Client: The target is an FBA_2 domain-containing protein from Caenorhabditis tropicalis: MEKVTIYASTLDRHEIDYDFIKNFKVLVIEGVTELTIPIIQNLQNQIVHFQLYLNDFLQNPDFIVLIKNWVAKSKPIGSCFTFLCFEDESGLITILNRVRDQIEGAVAGDKCVNIPMSNSTVLKVSYEECTEIKSLIKMTVVPL

The starting nanobody, numbered sequentially along its chain, is: EVQLVESGGGLVQAGGSLRLSCVASGIPFRKTILAWYRQPPGNERDWVATIFKGRIRYADSVKGRFTVSRDNAKNTLYLQMNSLEPEDTATYYCWDDYNKIWGQGTLVTVSS

In silico complex, binder last:
């Protein structure tokens, strides 16, 4: 199976069948509530699109932990998480500056921070403004 | 079953103040992005302000004059409009970003 879409709710993480969803290459998570931080860190899918607003997570030290775990695990090229957030460009820059400041070897680029993973791969953390009320943070493993 | 109902519009003189309300039903009010938009006569809808939890953003044209607030117990979003100008004349709409629904709108007319 290539792709699955699930709806997150406020009830709890017990509505998520991790054994089922891990078999899909692409996971799309929708909802009206925040996912719990342990859920985000336990997702093993190659591509995850969080189509709910994760401002608290993105500003939490656990976002930095997620980045460090990707580097430590040498996540393969094509690994990609996307996070919706409610931020203007100033807020997006603040998030990326925290990544640059707290990750050794991180290098600022145009709307991004690049984190060397190996001689041939980089973890790119980038942002884009989508609409007046939607912005995107993206973590992608790309070749140098 | 999801519904947004705006109220509080009316006629006001330039320099005056007005408070709009948007009562929401059938949504997880505390956890959704809610916004105010306005449509001037003969024009497209323009973004005014957005609230998500404790985070608020305003359009440059209203910053410092308009304030968004919410009462979670009453599922009500407010727009306090101060120092109104004739250019603020519009139908004001409440927007629920998750369900992609609009309220019916409430007309604000600012005379000079």

Consultant: Every structure and binding outcome here is a computational prediction, with nothing measured experimentally.

Client: What happens with leucine in place of the binder's Arg55 and alanine in place of its Arg57?

Consultant: The calculation disfavors this step. In CDR2, Arg55 forms salt bridges with target Asp56 and Glu87 and a hydrogen bond to Gln59, while Arg57 lies against target Phe86, Glu87 and Asp88. The variant has no reliable placement, perhaps because two positive charges leave an acidic patch.

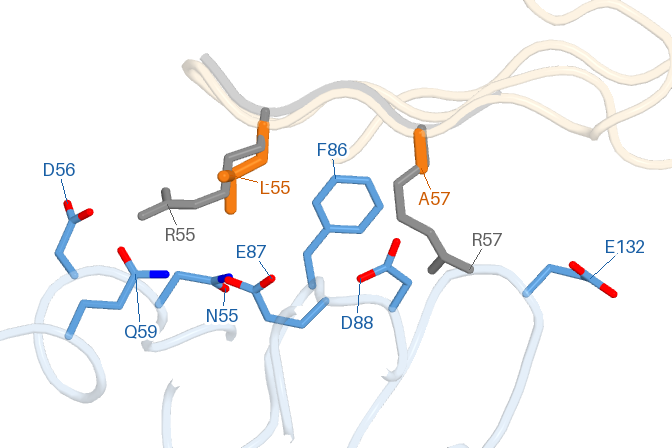
Leucine 55 and alanine 57 are overlaid on the earlier pose near target Asp56 and Glu87, with old side chains gray, new ones orange and target residues blue. Each close-up shows one of several predicted models, with close polar atoms joined by dashes; some don't hold up in repeat predictions, and the text doesn't count them.

Client: And tryptophan in place of Lys31, with asparagine in place of Arg57?

Consultant: That comes out behind the start. Lys31 in CDR1 touches target Val32, and Arg57 hydrogen-bonds to the backbone of target Glu132. Asparagine may fall short of that backbone, though the new pose is uncertain.

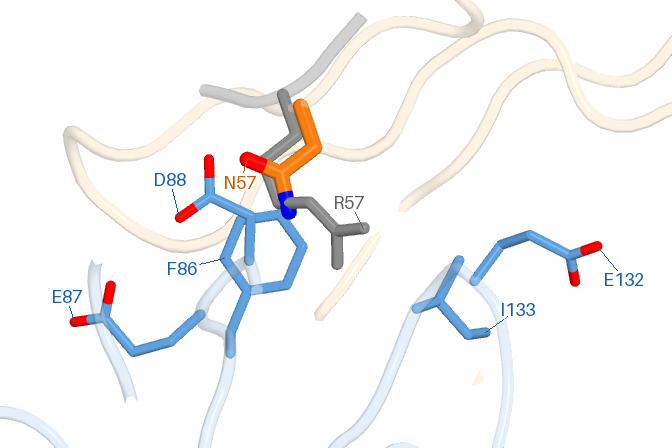
Asparagine replaces Arg57 near target Phe86 and Glu132.

Client: Asparagine in place of Arg55, and glutamine in place of Tyr98?

Consultant: The pair is predicted to be deleterious. It removes arginine's salt bridges and the CDR3 ring resting on target Gly31 and Val32, and no dependable pose emerges.

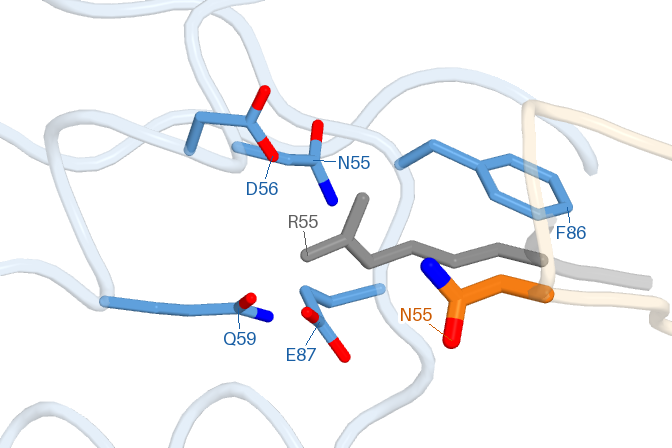
Asparagine replaces Arg55 near target Asp56 and Glu87.

Client: What about serine in place of Arg55 and valine in place of Asp97?

Consultant: The modelled interface deteriorates. Asp97 in CDR3 hydrogen-bonds to target Tyr53, which valine's side chain cannot do, and serine lacks arginine's reach and charge. The new contacts are unresolved.

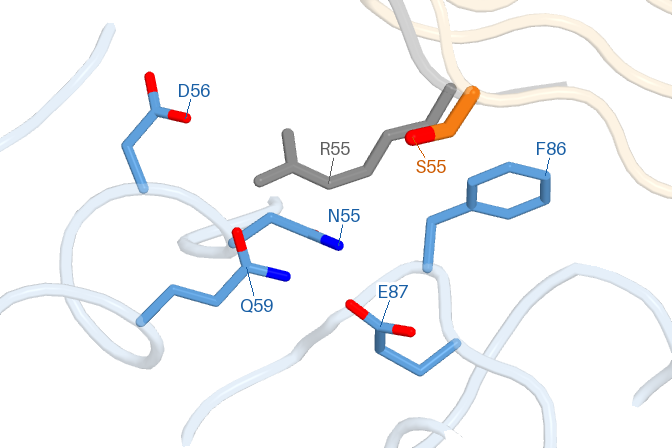
Serine replaces Arg55 near target Asp56 and Gln59.

Client: Tyrosine in place of Trp95, with asparagine in place of Asp97?

Consultant: This falls behind in the prediction. Trp95 in CDR3 only grazes target Ile133, and asparagine could in principle keep a hydrogen bond, so the old contacts hardly explain why the pose becomes uncertain.

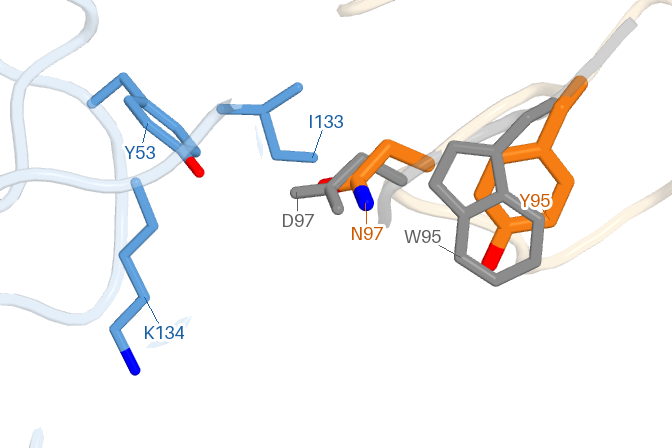
Tyrosine 95 and asparagine 97 appear with target Tyr53, Ile133 and Lys134.

Client: Valine in place of Ile33, and phenylalanine in place of Trp95?

Consultant: The step is predicted to be neutral, so the start remains the best design so far. In CDR1, valine keeps isoleucine's contact with target Tyr53 but loses target Ile133, and phenylalanine makes no lasting contact. Trimming these hydrophobic side chains seems tolerable.

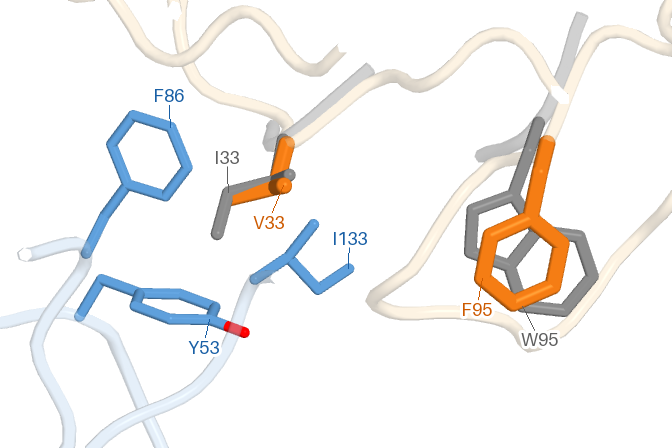
Valine 33 and phenylalanine 95 appear with target Tyr53 and Ile133.

Client: How about leucine in place of Phe52 and glycine in place of Arg55?

Consultant: The calculation strongly disfavors it. Both original CDR2 residues lie against target Asn55 and Phe86, and Phe52 also meets target Tyr53. Shrinking one side chain and deleting the other probably strips too much from this patch, and no clear pose remains.

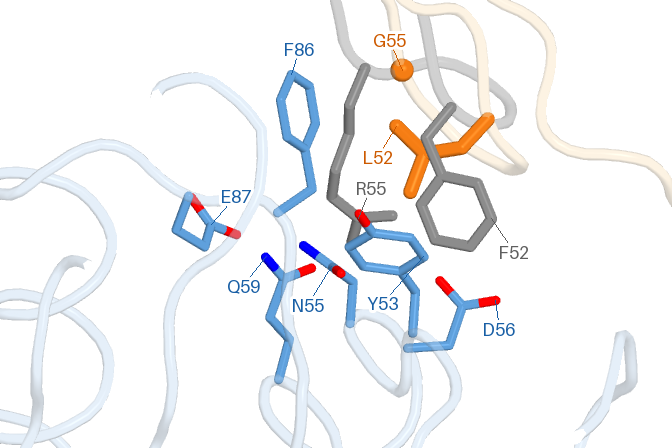
Leucine 52 and glycine 55 appear with target Tyr53, Asn55 and Phe86.

Client: Aspartate in place of Pro28, again with leucine in place of Phe52?

Consultant: It comes out behind in the prediction. Pro28 in CDR1 rests on target Val32, a nonpolar partner that may suit a carboxylate poorly. The pose is unreliable, and neither substitution can be singled out.

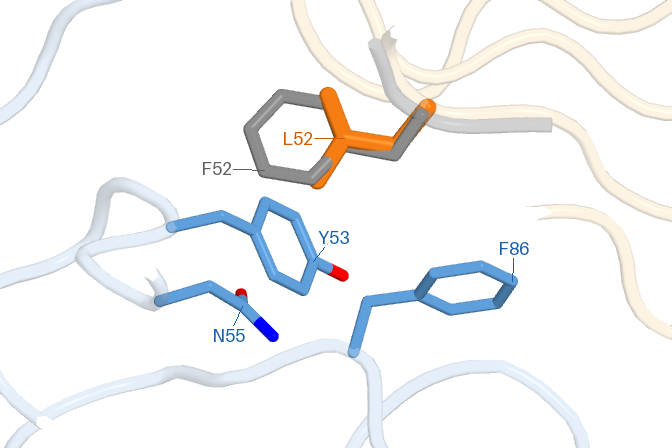
Leucine replaces Phe52 near target Tyr53, Asn55 and Phe86.

Client: Glycine in place of Lys53, and lysine in place of Tyr98?

Consultant: The predicted effect is deleterious. Lys53 in CDR2 pairs with target Glu34 and Asp56. Those salt bridges go, along with the ring against target Val32, and the binder's placement becomes doubtful.

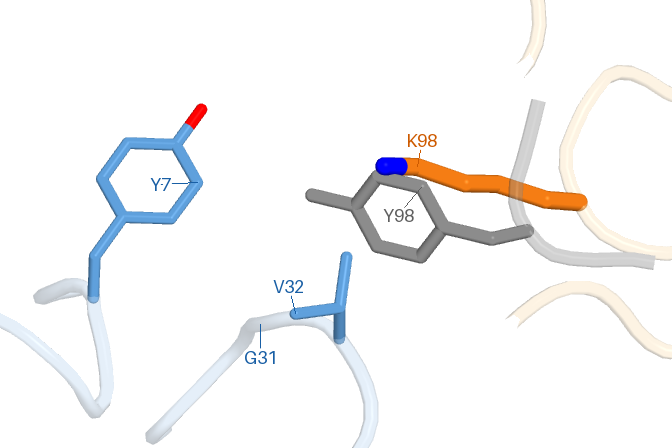
Lysine replaces Tyr98 near target Gly31 and Val32.

Client: What about leucine in place of Lys31 and tyrosine in place of Thr50?

Consultant: The modelled interface improves, making this the best design so far. Leu31 keeps target Val32 and adds Glu34. Tyr50 in CDR2 meets target Phe86 and Ile133 as threonine does, but its ring may cover them more fully. Binder Trp47 gains a hydrogen bond to target Glu132, while Asp97 loses its bond to target Tyr53.

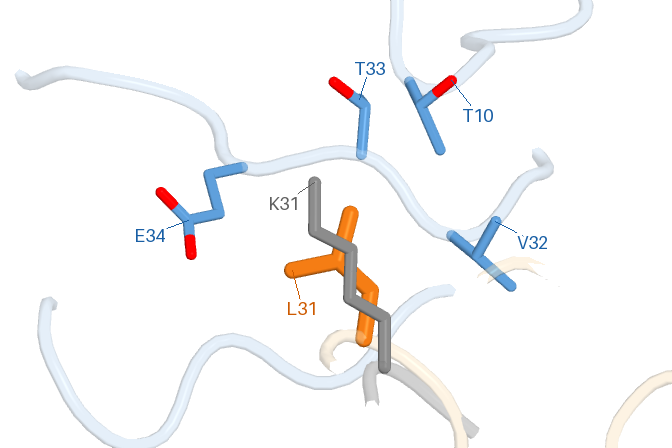
Leucine replaces Lys31 near target Val32 and Glu34.

Client: Aspartate in place of Gly54, with glutamine in place of Asp97?

Consultant: The calculation favors the pair, and both carry forward. Asp54 in CDR2 has no persistent target contact, and position 97 trades a salt bridge with target Lys134 for a light touch on Tyr53 and Ile133. That hardly explains the gain, although binder Ile33 and Trp95 now settle against target Ile133.

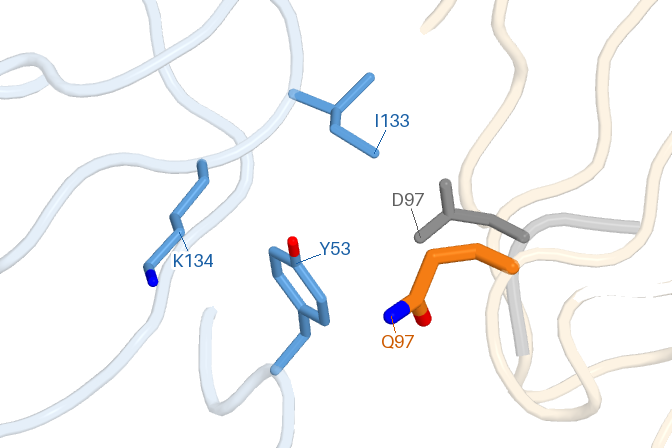
Glutamine replaces Asp97 near target Tyr53, Ile133 and Lys134.

Client: Glutamate in place of Pro28, and leucine in place of Ile33?

Consultant: This comes out far behind the best design so far. Pro28 covers target Val32, and Ile33 sits among target Tyr53, Phe86 and Ile133. Added charge or altered shape could disturb these nonpolar contacts, but there is no trustworthy pose to tell which.

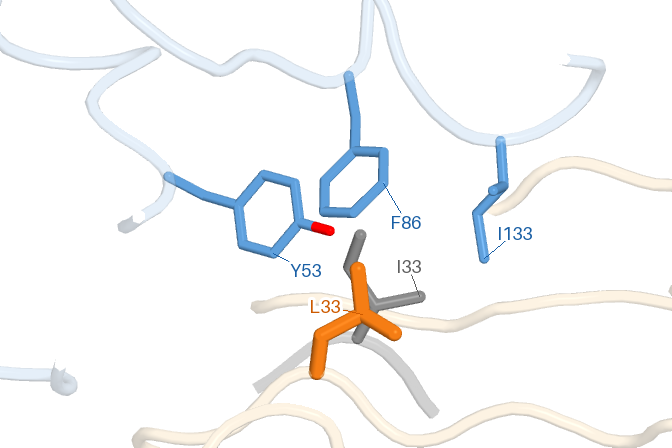
Leucine replaces Ile33 near target Tyr53, Phe86 and Ile133.

Client: Glutamine in place of Tyr50, plus histidine in place of Tyr98?

Consultant: The modelled interface deteriorates sharply. Tyr50 lies across target Phe86, Glu132 and Ile133, and Tyr98 against target Val32. Smaller, more polar residues probably cover these surfaces poorly, though their placement is unresolved.

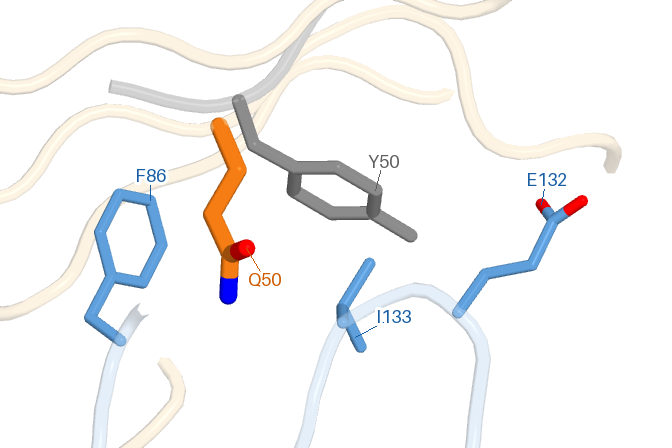
Glutamine replaces Tyr50 near target Phe86, Glu132 and Ile133.

Client: And histidine in place of Leu31, with leucine in place of Lys53?

Consultant: That is disfavored by the calculation. His31 loses target Val32 and only brushes Glu34, while Leu53 forfeits both salt bridges and scarcely reaches target Asp56. Binder Pro28 and Tyr98 also come away from target Val32.

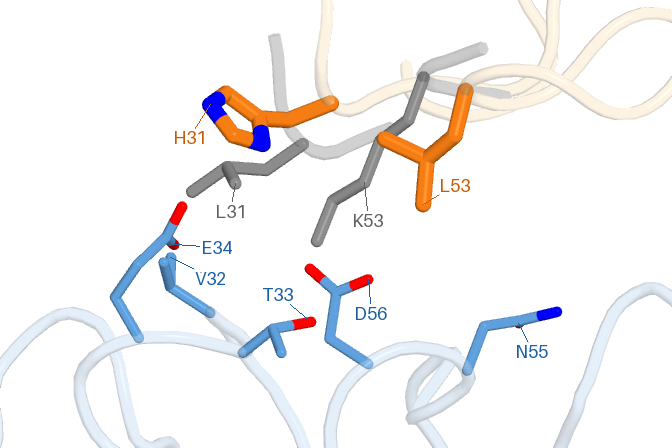
Histidine 31 and leucine 53 appear with target Val32, Glu34 and Asp56.

Client: Leucine in place of both Ile33 and Ile51?

Consultant: This is predicted to be beneficial and becomes the best design so far. Leu33 keeps target Tyr53, Phe86 and Ile133, position 51 in CDR2 stays off the interface, and Leu31 picks up target Thr10, so contacts explain little. The result casts suspicion on glutamate 28 in the earlier pairing, unless Leu51 compensates here.

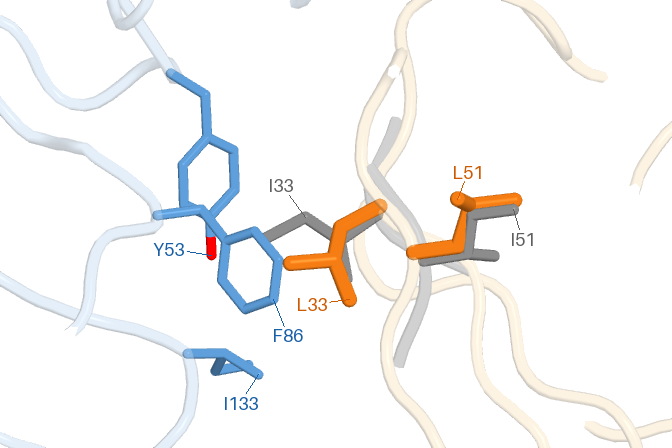
Leucines 33 and 51 appear with target Tyr53, Phe86 and Ile133.

Client: Leucine in place of Phe52, and tyrosine in place of Arg55?

Consultant: The pair comes out ahead in the prediction and is kept. Leu52 retains target Tyr53 and Phe86 but releases Asn55. Tyr55 gives up arginine's links to target Gln59 and Glu87, yet lies against target Asn55 and Phe86 and hydrogen-bonds to Asp56. Bulk with a polar tip may therefore matter more than charge here, and Leu52's effect seems to depend on its surroundings.

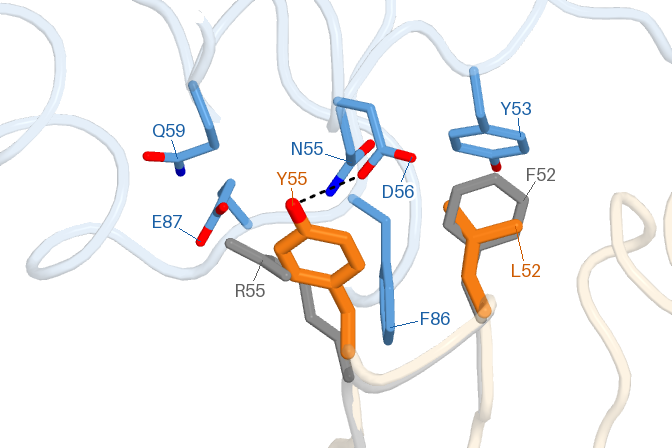
Leucine 52 and tyrosine 55 appear with target Asn55, Asp56 and Phe86.

Client: Aspartate in place of Leu52, with alanine in place of Tyr55?

Consultant: The step is predicted to be severely deleterious, with no credible pose. Aspartate would bring charge against target Tyr53 and Phe86, while alanine removes both the ring and its hydrogen bond.

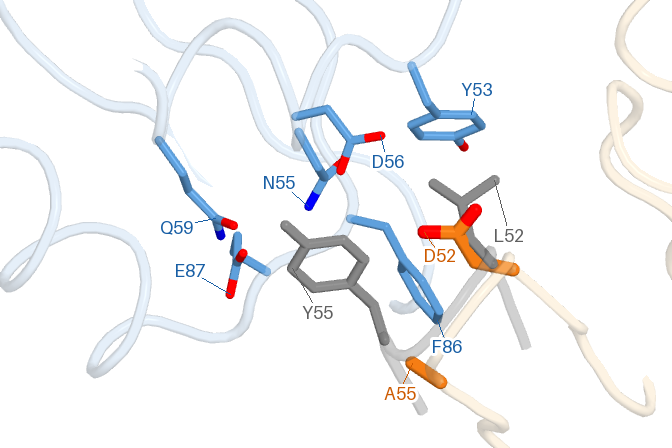
Aspartate 52 and alanine 55 appear with target Tyr53, Asp56 and Phe86.

Client: Which design is best overall?

Consultant: The one carrying Leu31, Leu33, Tyr50, Leu51, Leu52, Asp54, Tyr55 and Gln97, which has a confidently modelled interface and comes out far ahead of the start: EVQLVESGGGLVQAGGSLRLSCVASGIPFRLTLLAWYRQPPGNERDWVAYLLKDYIRYADSVKGRFTVSRDNAKNTLYLQMNSLEPEDTATYYCWDQYNKIWGQGTLVTVSS

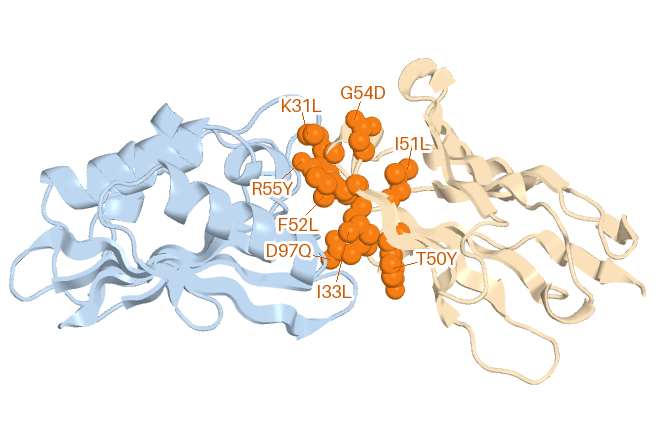
The final complex shows the target in pale blue and the binder in pale orange, with substituted side chains as orange spheres.

Client: What does this target want from a binder?

Consultant: The predictions favor hydrophobic and aromatic cover over target Tyr53, Phe86 and Ile133, supplied by binder Leu33, Tyr50, Leu52 and Tyr55, and over target Val32, supplied by binder Pro28, Leu31 and Tyr98. They also favor long, positive side chains near the target's acids: binder Arg30 and Lys53 pair with target Glu34, Lys53 also with target Asp56, and binder Arg57 reaches the backbone of target Glu132.

They disfavor designs with acids at binder positions 28 or 52, small residues at 55, or replacements for Lys53, Arg57 or Tyr98. Because the substitutions all come in pairs, each single-position preference remains an inference.